Redesigning an antibody Fv against a Methylobacterium DUF2267 protein

The target was a DUF2267 domain-containing protein from Methylobacterium, or possibly one domain of it: MSETDPSADRAATIERLSERLSGFVQGIGMSGADAREIIDRVIASDPQAGDGDLMAKARTWMLIALG

The starting antibody Fv was: VH: QVQLQQSGPGLVKPSQTLSLTCGISGDSITTSLGFWNWLRQSPSRGLEWLGRTFSFFDWGNDYAVSMKSRITINPDTSRNQFSLQLNSVTPEDTAVYYCARFRLIRIGDSSRRRAVWGRGTLVTVSS VL: QSVLTQPPSASGTPGQRVTISCSGSSSNIGVLGVNWYQQVPGKPPKLLIYYNDKRPSGVSDRFSGSKSGTSASLAISGLQSEDEADYYCEAYDDSITSYVFGGGTKLTVL

Backbone model:
Amino acid sequence: MSETDPSADRAATIERLSERLSGFVQGIGMSGADAREIIDRVIASDPQAGDGDLMAKARTWMLIALG
Amino acid sequence: QVQLQQSGPGLVKPSQTLSLTCGISGDSITTSLGFWNWLRQSPSRGLEWLGRTFSFFDWGNDYAVSMKSRITINPDTSRNQFSLQLNSVTPEDTAVYYCARFRLIRIGDSSRRRAVWGRGTLVTVSS
Amino acid sequence: QSVLTQPPSASGTPGQRVTISCSGSSSNIGVLGVNWYQQVPGKPPKLLIYYNDKRPSGVSDRFSGSKSGTSASLAISGLQSEDEADYYCEAYDDSITSYVFGGGTKLTVL
């Protein structure tokens, strides 16, 4: 077994990015639940990306999801 | 209730610029959390998204990659309108052009998508 | 042709359930899912389903959507003559940073 649970690491990343993006998410009128799902998909799309790249992509995909 | 009113010429000559305007009633382009889109539809290519303008924090634009070199979408906040300009048109640009507002609104604990479309404008590109 | 693939036609009789498929890829349907539009001839498209399975206000619960991997399906239950229309799927495609549509499915109510 690895010393860290991959699902816990992912959950921690989602929580961290959600907190950093909370002002943006409120500003665009998206629910917290929808935002967290998009963040989850962004992490899956580029598992090697750092937080800065993940946040930039998340903002882009959130605006795309709005229409 | 939001309504979109399209205007512009229905005939454009090849190599000229196609220009259309979409007027907005029942809502404000500056205060609404919406995306202001242009789309088109033709028998040969079906439905195509062309681009959008939006004002979240600052005004921004997104354009279809196939259109980036020829397209401009601008808000006109004083007239509560937004426009489409498509440069260097060819007969392949003949289509019904639609403006549309898409937005997500929060109702209680959920998010809901709303879409309002204009009636469409046939633009023919021909000599 | 269309980035998203739909059957060109579908049919059913009143009261039946019909499904319309939409086949895409990990770069489009797999990214943010799929929206569905109904278009009656001579009218603009109308949003039926967004984000795979959600209905806007005013859309009958006879319409439902689903997604599995890179494919999506629109189901219409209790088919009515008013459902005769063209149906389009739509998704954001991240590889070309654009929304893309299926070619449409003409539904005939027999």

The site was mostly helical, running from Ile28 through Asp34, Glu37, Ile38 and Arg41 to a hydrophobic stretch around Trp61 and Leu63 to Leu66, and ending at Gly67. Antibody residues are marked VH or VL and numbered sequentially along each chain, and unmarked residues belong to the target. All structures and binding outcomes here were computed, and none was measured.

Trial 1 combined VH R52M with VL L32M and was expected to hurt badly. VH Arg52 had hydrogen bonded to the backbone of Leu63 and Gly67, while VL Leu32 lay against Ile38, Trp61, Ile64 and Ala65. Methionine cannot donate those bonds and is floppier than leucine, so either replacement could have been responsible. No reliable pose emerged.

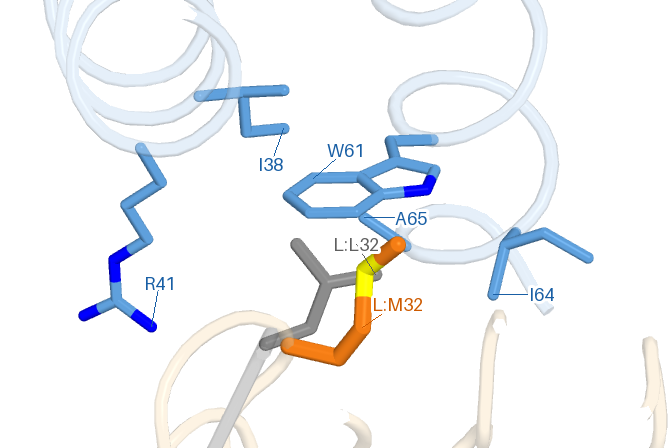
VL L32M overlaid on the earlier pose near Ile38, Trp61 and Ile64, with the old side chain gray, the new one orange and target residues blue. Here and below, any dashes link polar atoms that lie close in one sampled model; a bond that most other predictions lack is treated as absent in the text.

In trial 2, VH F35L was disfavored by the calculation. The CDR-H1 phenylalanine had covered Leu63, Leu66 and Gly67, whereas leucine only grazed Leu63. The pose shifted and VH Arg52 lost its backbone bonds, suggesting that a broad ring helped seat the target's tail.

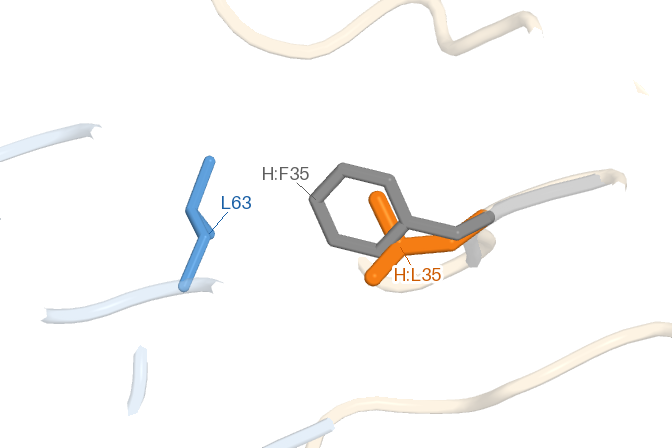
VH F35L beside Leu63, with the old binder overlaid on the new pose.

VL Y92R, in trial 3, was expected to reduce affinity sharply. This CDR-L3 tyrosine had rested on Ile64, and a flexible, charged arginine was probably a poor partner for that hydrocarbon side chain. The variant could not be placed with confidence.

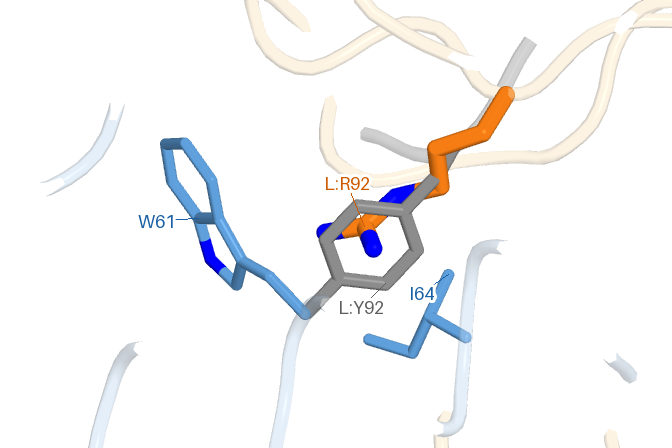
VL Y92R near Trp61 and Ile64.

Trial 4 paired VH L33F with VH R52A and was expected to hurt. VH Leu33 had only brushed Gly27 and Ile28, so phenylalanine added bulk at the periphery, while alanine removed the arginine's backbone-binding group. The pose became uncertain, and the two effects could not be separated.

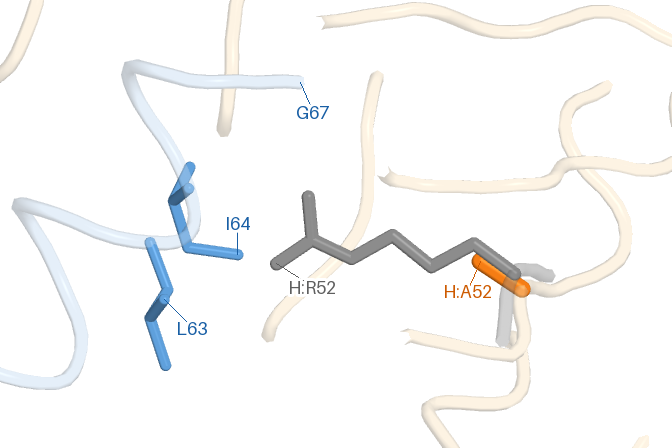
VH R52A overlaid on the earlier pose near Leu63, Ile64 and Gly67.

The calculation disfavored trial 5, VH R103K with VL D94P. VH Arg103 had scarcely reached Leu66, but VL Asp94 had packed against Trp61 and hydrogen bonded to it. Proline lacks that carboxylate and constrains the backbone, a possible cause, though no dependable pose was available to check.

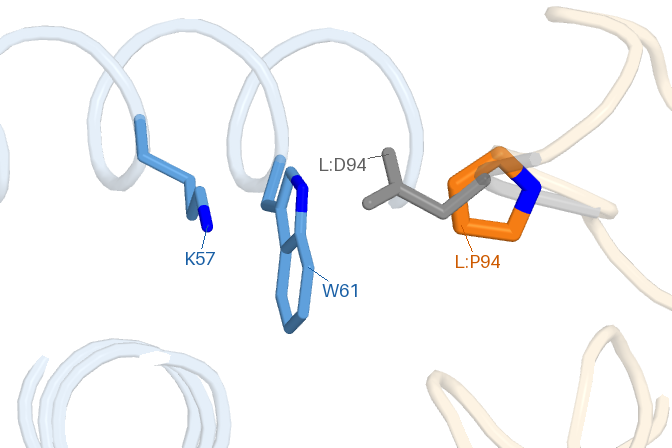
VL D94P near Lys57 and Trp61.

Trial 6, VH L104T, was expected to enhance affinity. In CDR-H3, leucine had simply packed against Leu66. Threonine kept that contact and hydrogen bonded to the Leu66 backbone, including through its own main chain. The smaller, polar residue seemed to suit this exposed backbone, although VH Arg52 stopped packing on Gly67. This became the best design so far.

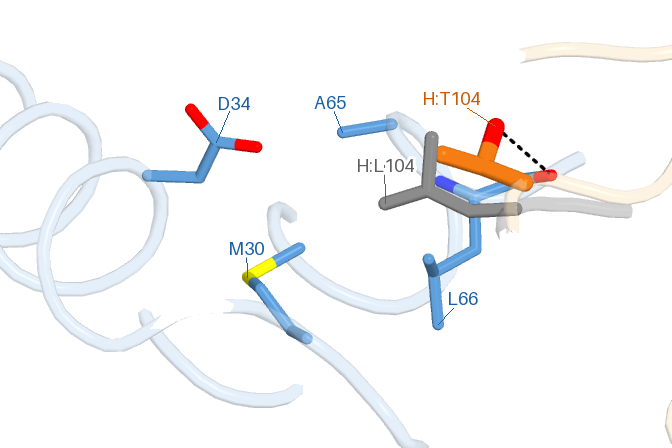
VH L104T near Met30, Asp34, Ala65 and Leu66.

Trial 7 added VH F35Y and VL D53N, which together were expected to help. Tyrosine kept the ring on Leu63 but left Leu66 and Gly67, and VL position 53 had no steady contact before or after. The pose shifted, and VH Arg103 now packed on Leu66 and hydrogen bonded to the backbone of Leu66 and Gly67. Meanwhile VH Phe56 left Ile28, and VH Phe57 left Phe24 and Gly27. The new hold on the tail may have outweighed those losses. Both replacements were carried forward, with neither tested alone.

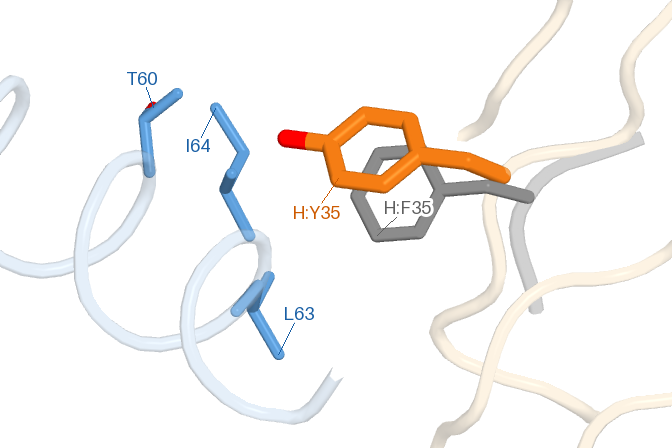
VH F35Y near Thr60, Leu63 and Ile64, with the old binder overlaid on the new pose.

VH R52I and VH R112E, in trial 8, were strongly disfavored by the calculation. By then VH Arg52 only skimmed Ile64, and VH Arg112 only skimmed Gly27 to Gly29. Such light contacts did not explain the loss of a reliable pose, though removing one positive charge and reversing another may have mattered.

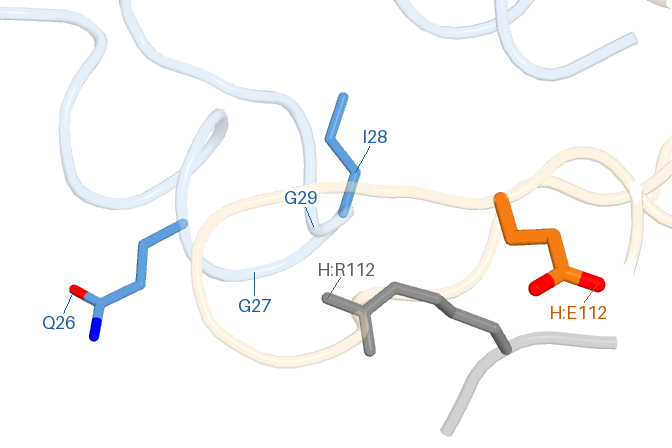
VH R112E overlaid on the earlier pose near Gln26 to Gly29.

Trial 9 made VL K54L and VL D94S and was expected to reduce affinity greatly. VL Lys54 in CDR-L2 had formed a salt bridge with Asp34, which leucine cannot do, and serine offered Trp61 less surface than aspartate had. Either loss was plausible, but the pose was too uncertain to tell.

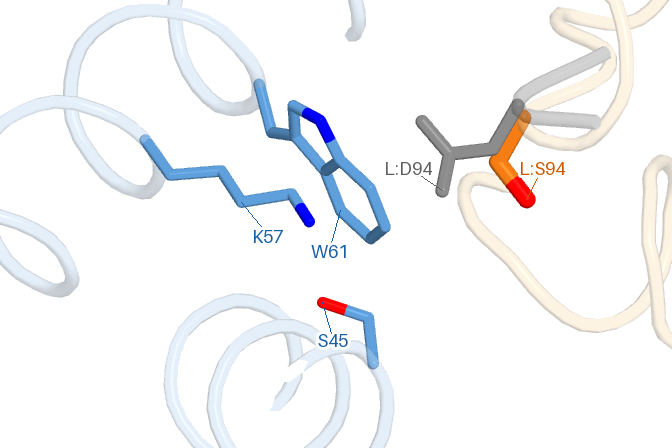
VL D94S near Ser45, Lys57 and Trp61.

In trial 10, VL Y92N was expected to hurt severely. Asparagine is short and polar, unlike the ring that had covered Ile64, and no convincing pose was found. As with arginine, the likely problem was losing the tyrosine's fit.

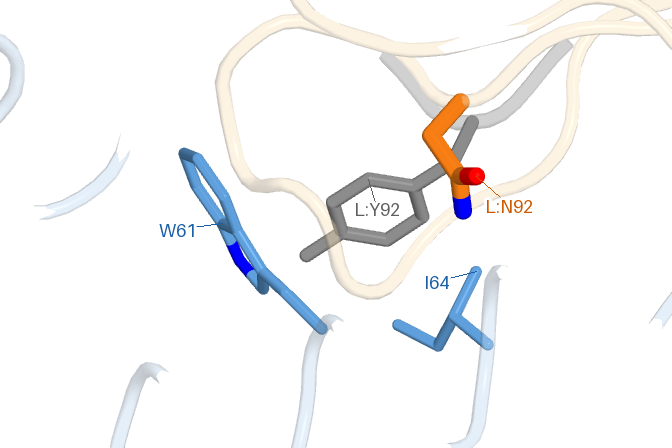
VL Y92N overlaid on the earlier pose near Trp61 and Ile64.

The calculation heavily disfavored trial 11, VH R103Q with VH R112L. Glutamine barely reached Leu66, giving up the arginine's bonds to the tail, and leucine made no steady contact. In the shifted pose VH Tyr35 gained contacts along the tail, but VH Ile105 left Ile28, VL Leu32 left Trp61 and VL Tyr50 left Leu66. The exchange was apparently a poor one.

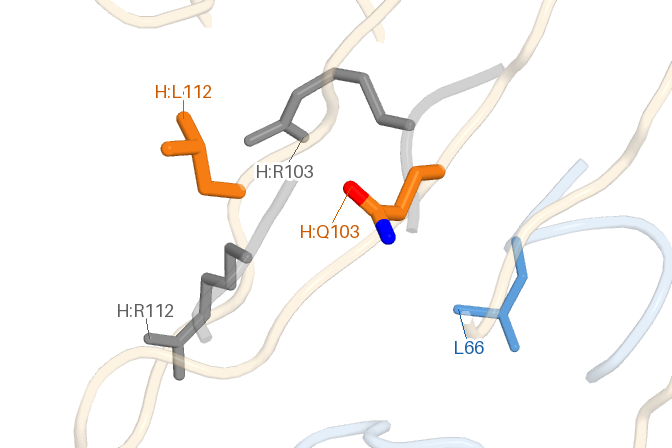
VH R103Q and VH R112L with Leu66, the old binder overlaid on the new pose.

Trial 12, VH F102Y with VL D94W, was expected to hurt considerably. VH Phe102 had been in marginal contact with Gly67 and gained only a hydroxyl. Tryptophan put a much larger group where aspartate had met Trp61. Crowding was possible, but there was no trustworthy pose to show it.

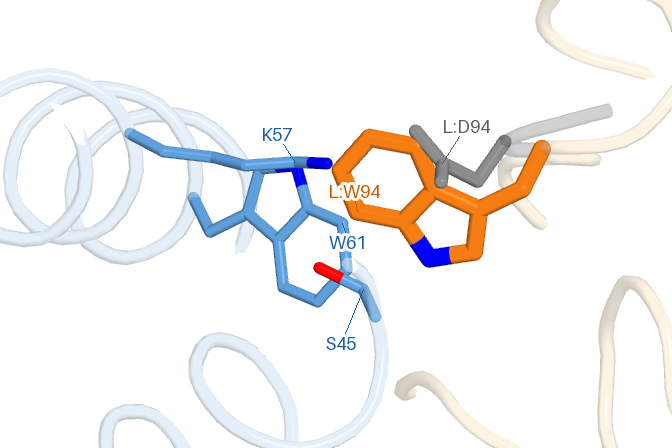
VL D94W overlaid on the earlier pose near Ser45, Lys57 and Trp61.

For trial 13, VH F56Q with VH R103K, a large drop in affinity was expected. Glutamine barely met Leu63, where the CDR-H2 ring had packed, and lysine kept none of the arginine's contacts. The pose moved, taking VH Ile105 off Ile28 and VL Tyr50 off the tail, despite gains that included a bond from VH Thr104 to Leu66. Positive charge alone seemed insufficient at VH position 103, though the paired replacement clouded that inference.

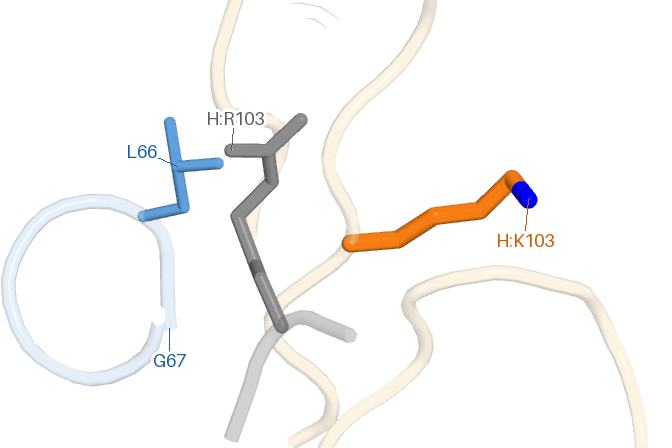
VH R103K near Leu66 and Gly67.

Trial 14 brought in VL V31Q and VL Y51R and was strongly disfavored by the calculation. VL Val31 had packed on Trp61, with its backbone bonded to Arg41. VL Tyr51 had lain across Asp34, Ile38 and Ala65 and hydrogen bonded to Glu37. Arginine might seem suited to those acids, but both replacements gave up nonpolar surface, and the pose was unresolved.

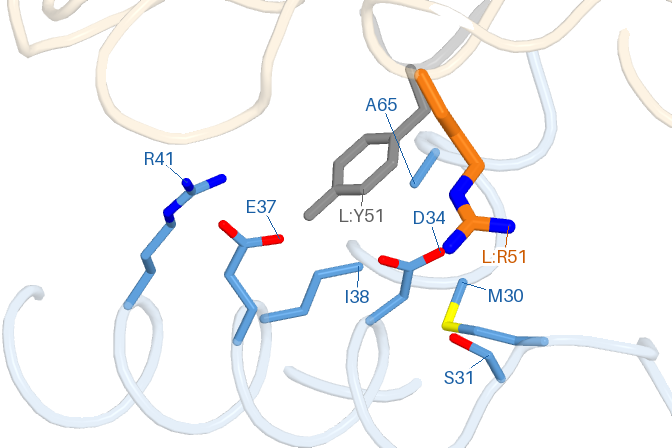
VL Y51R overlaid on the earlier pose near Asp34, Glu37, Ile38, Arg41 and Ala65.

VL Y51I with VL K54Y, in trial 15, was expected to reduce affinity steeply. Isoleucine could not supply the bond to Glu37, nor tyrosine the salt bridge to Asp34. The variant had no reliable pose, consistent with this acidic patch needing polar partners.

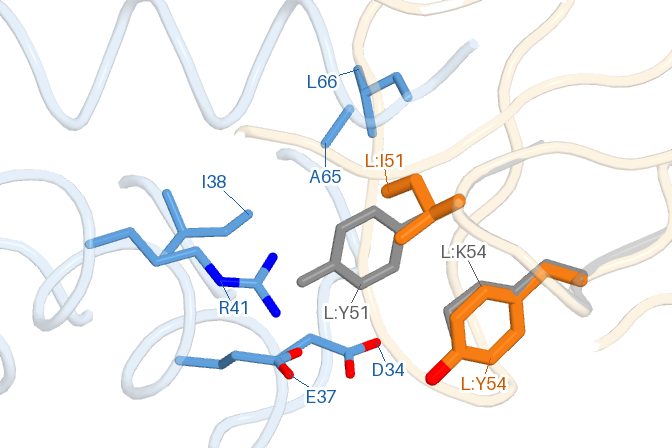
VL Y51I and VL K54Y overlaid on the earlier pose near Asp34, Glu37 and Ile38.

Trial 16, VH I105Y with VL V31G, was expected to hurt badly. VH Ile105 had packed against Ile28, where tyrosine may have been too bulky. Glycine removed the side chain facing Trp61 and may have loosened CDR-L1. The modelling did not settle on a pose.

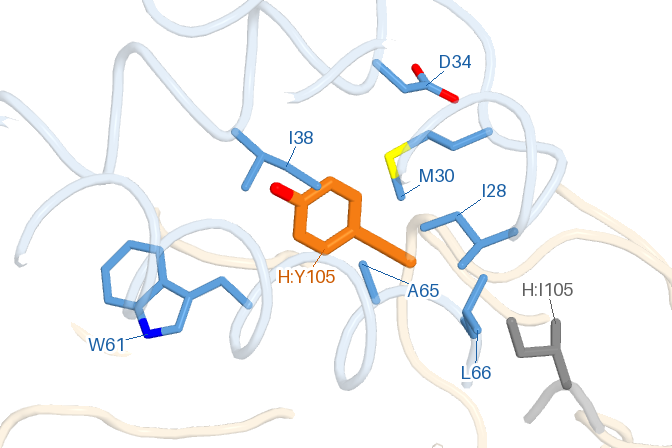
VH I105Y overlaid on the earlier pose near Ile28, Met30, Ala65 and Leu66.

In trial 17, VH I105F and VL Y92F were heavily disfavored by the calculation. The new rings still packed on Ile28 and Ile64 respectively, and VH Phe56 gained contact with Phe24. The contacts did not explain the result, though the added bulk or the missing hydroxyl may have contributed.

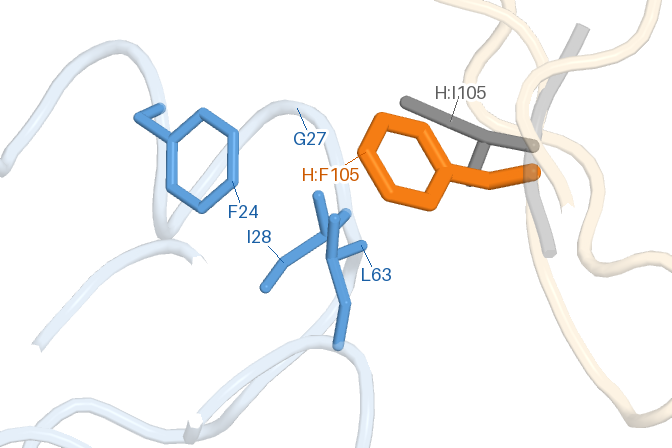
VH I105F near Phe24, Gly27, Ile28 and Leu63.

Trial 18 combined VH F56Y with VL Y99F and was expected to enhance affinity. One ring gained a hydroxyl and stayed on Leu63, while the other lost a hydroxyl and stayed on Ile64. Unchanged contacts left the gain unexplained, and both replacements were kept.

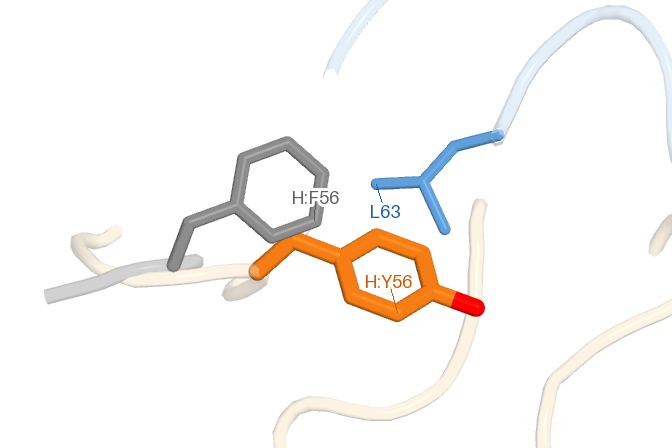
VH F56Y beside Leu63.

The best design overall carried VH F35Y, F56Y and L104T with VL D53N and Y99F. It was strongly favored over the start by the calculation, with moderate confidence in the interface. Its sequence was: VH: QVQLQQSGPGLVKPSQTLSLTCGISGDSITTSLGYWNWLRQSPSRGLEWLGRTFSYFDWGNDYAVSMKSRITINPDTSRNQFSLQLNSVTPEDTAVYYCARFRTIRIGDSSRRRAVWGRGTLVTVSS VL: QSVLTQPPSASGTPGQRVTISCSGSSSNIGVLGVNWYQQVPGKPPKLLIYYNNKRPSGVSDRFSGSKSGTSASLAISGLQSEDEADYYCEAYDDSITSFVFGGGTKLTVL

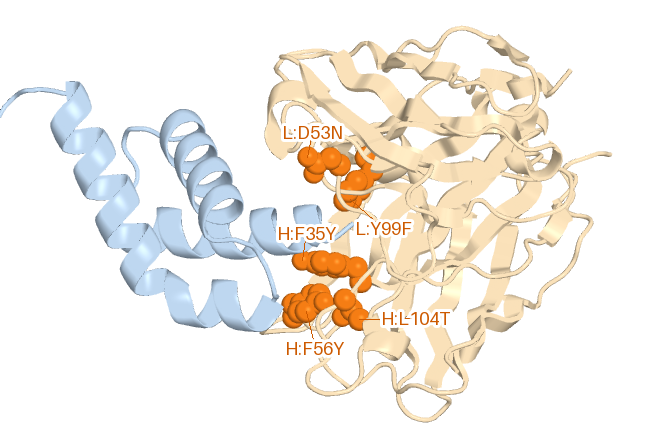
The final complex, with the target pale blue, the binder pale orange and side chains that differ from the start as orange spheres.

For this target, the predictions favored aromatic rings on the last helix: tyrosines at VH 35 and 56 against Leu63, and VL Tyr92 and Phe99 against Ile64. The tail was held by VH Arg103 and VL Tyr50. Threonine was preferred to leucine at VH 104, although its bonds to Leu66 did not persist in the final pose. VH Ile105 covered Ile28, and VL Val31, Leu32 and Asp94 surrounded Trp61. The acidic patch suited VL Lys54 opposite Asp34 and VL Tyr51 opposite Glu37.

The clearest replacements to avoid were leucine at VH 35 and arginine or asparagine at VL 92. With less certainty, because they came in pairs, the predictions also argued against replacing VH Arg52, VH Arg103 or VL Asp94, enlarging VH Ile105, or removing the partners of Asp34 and Glu37.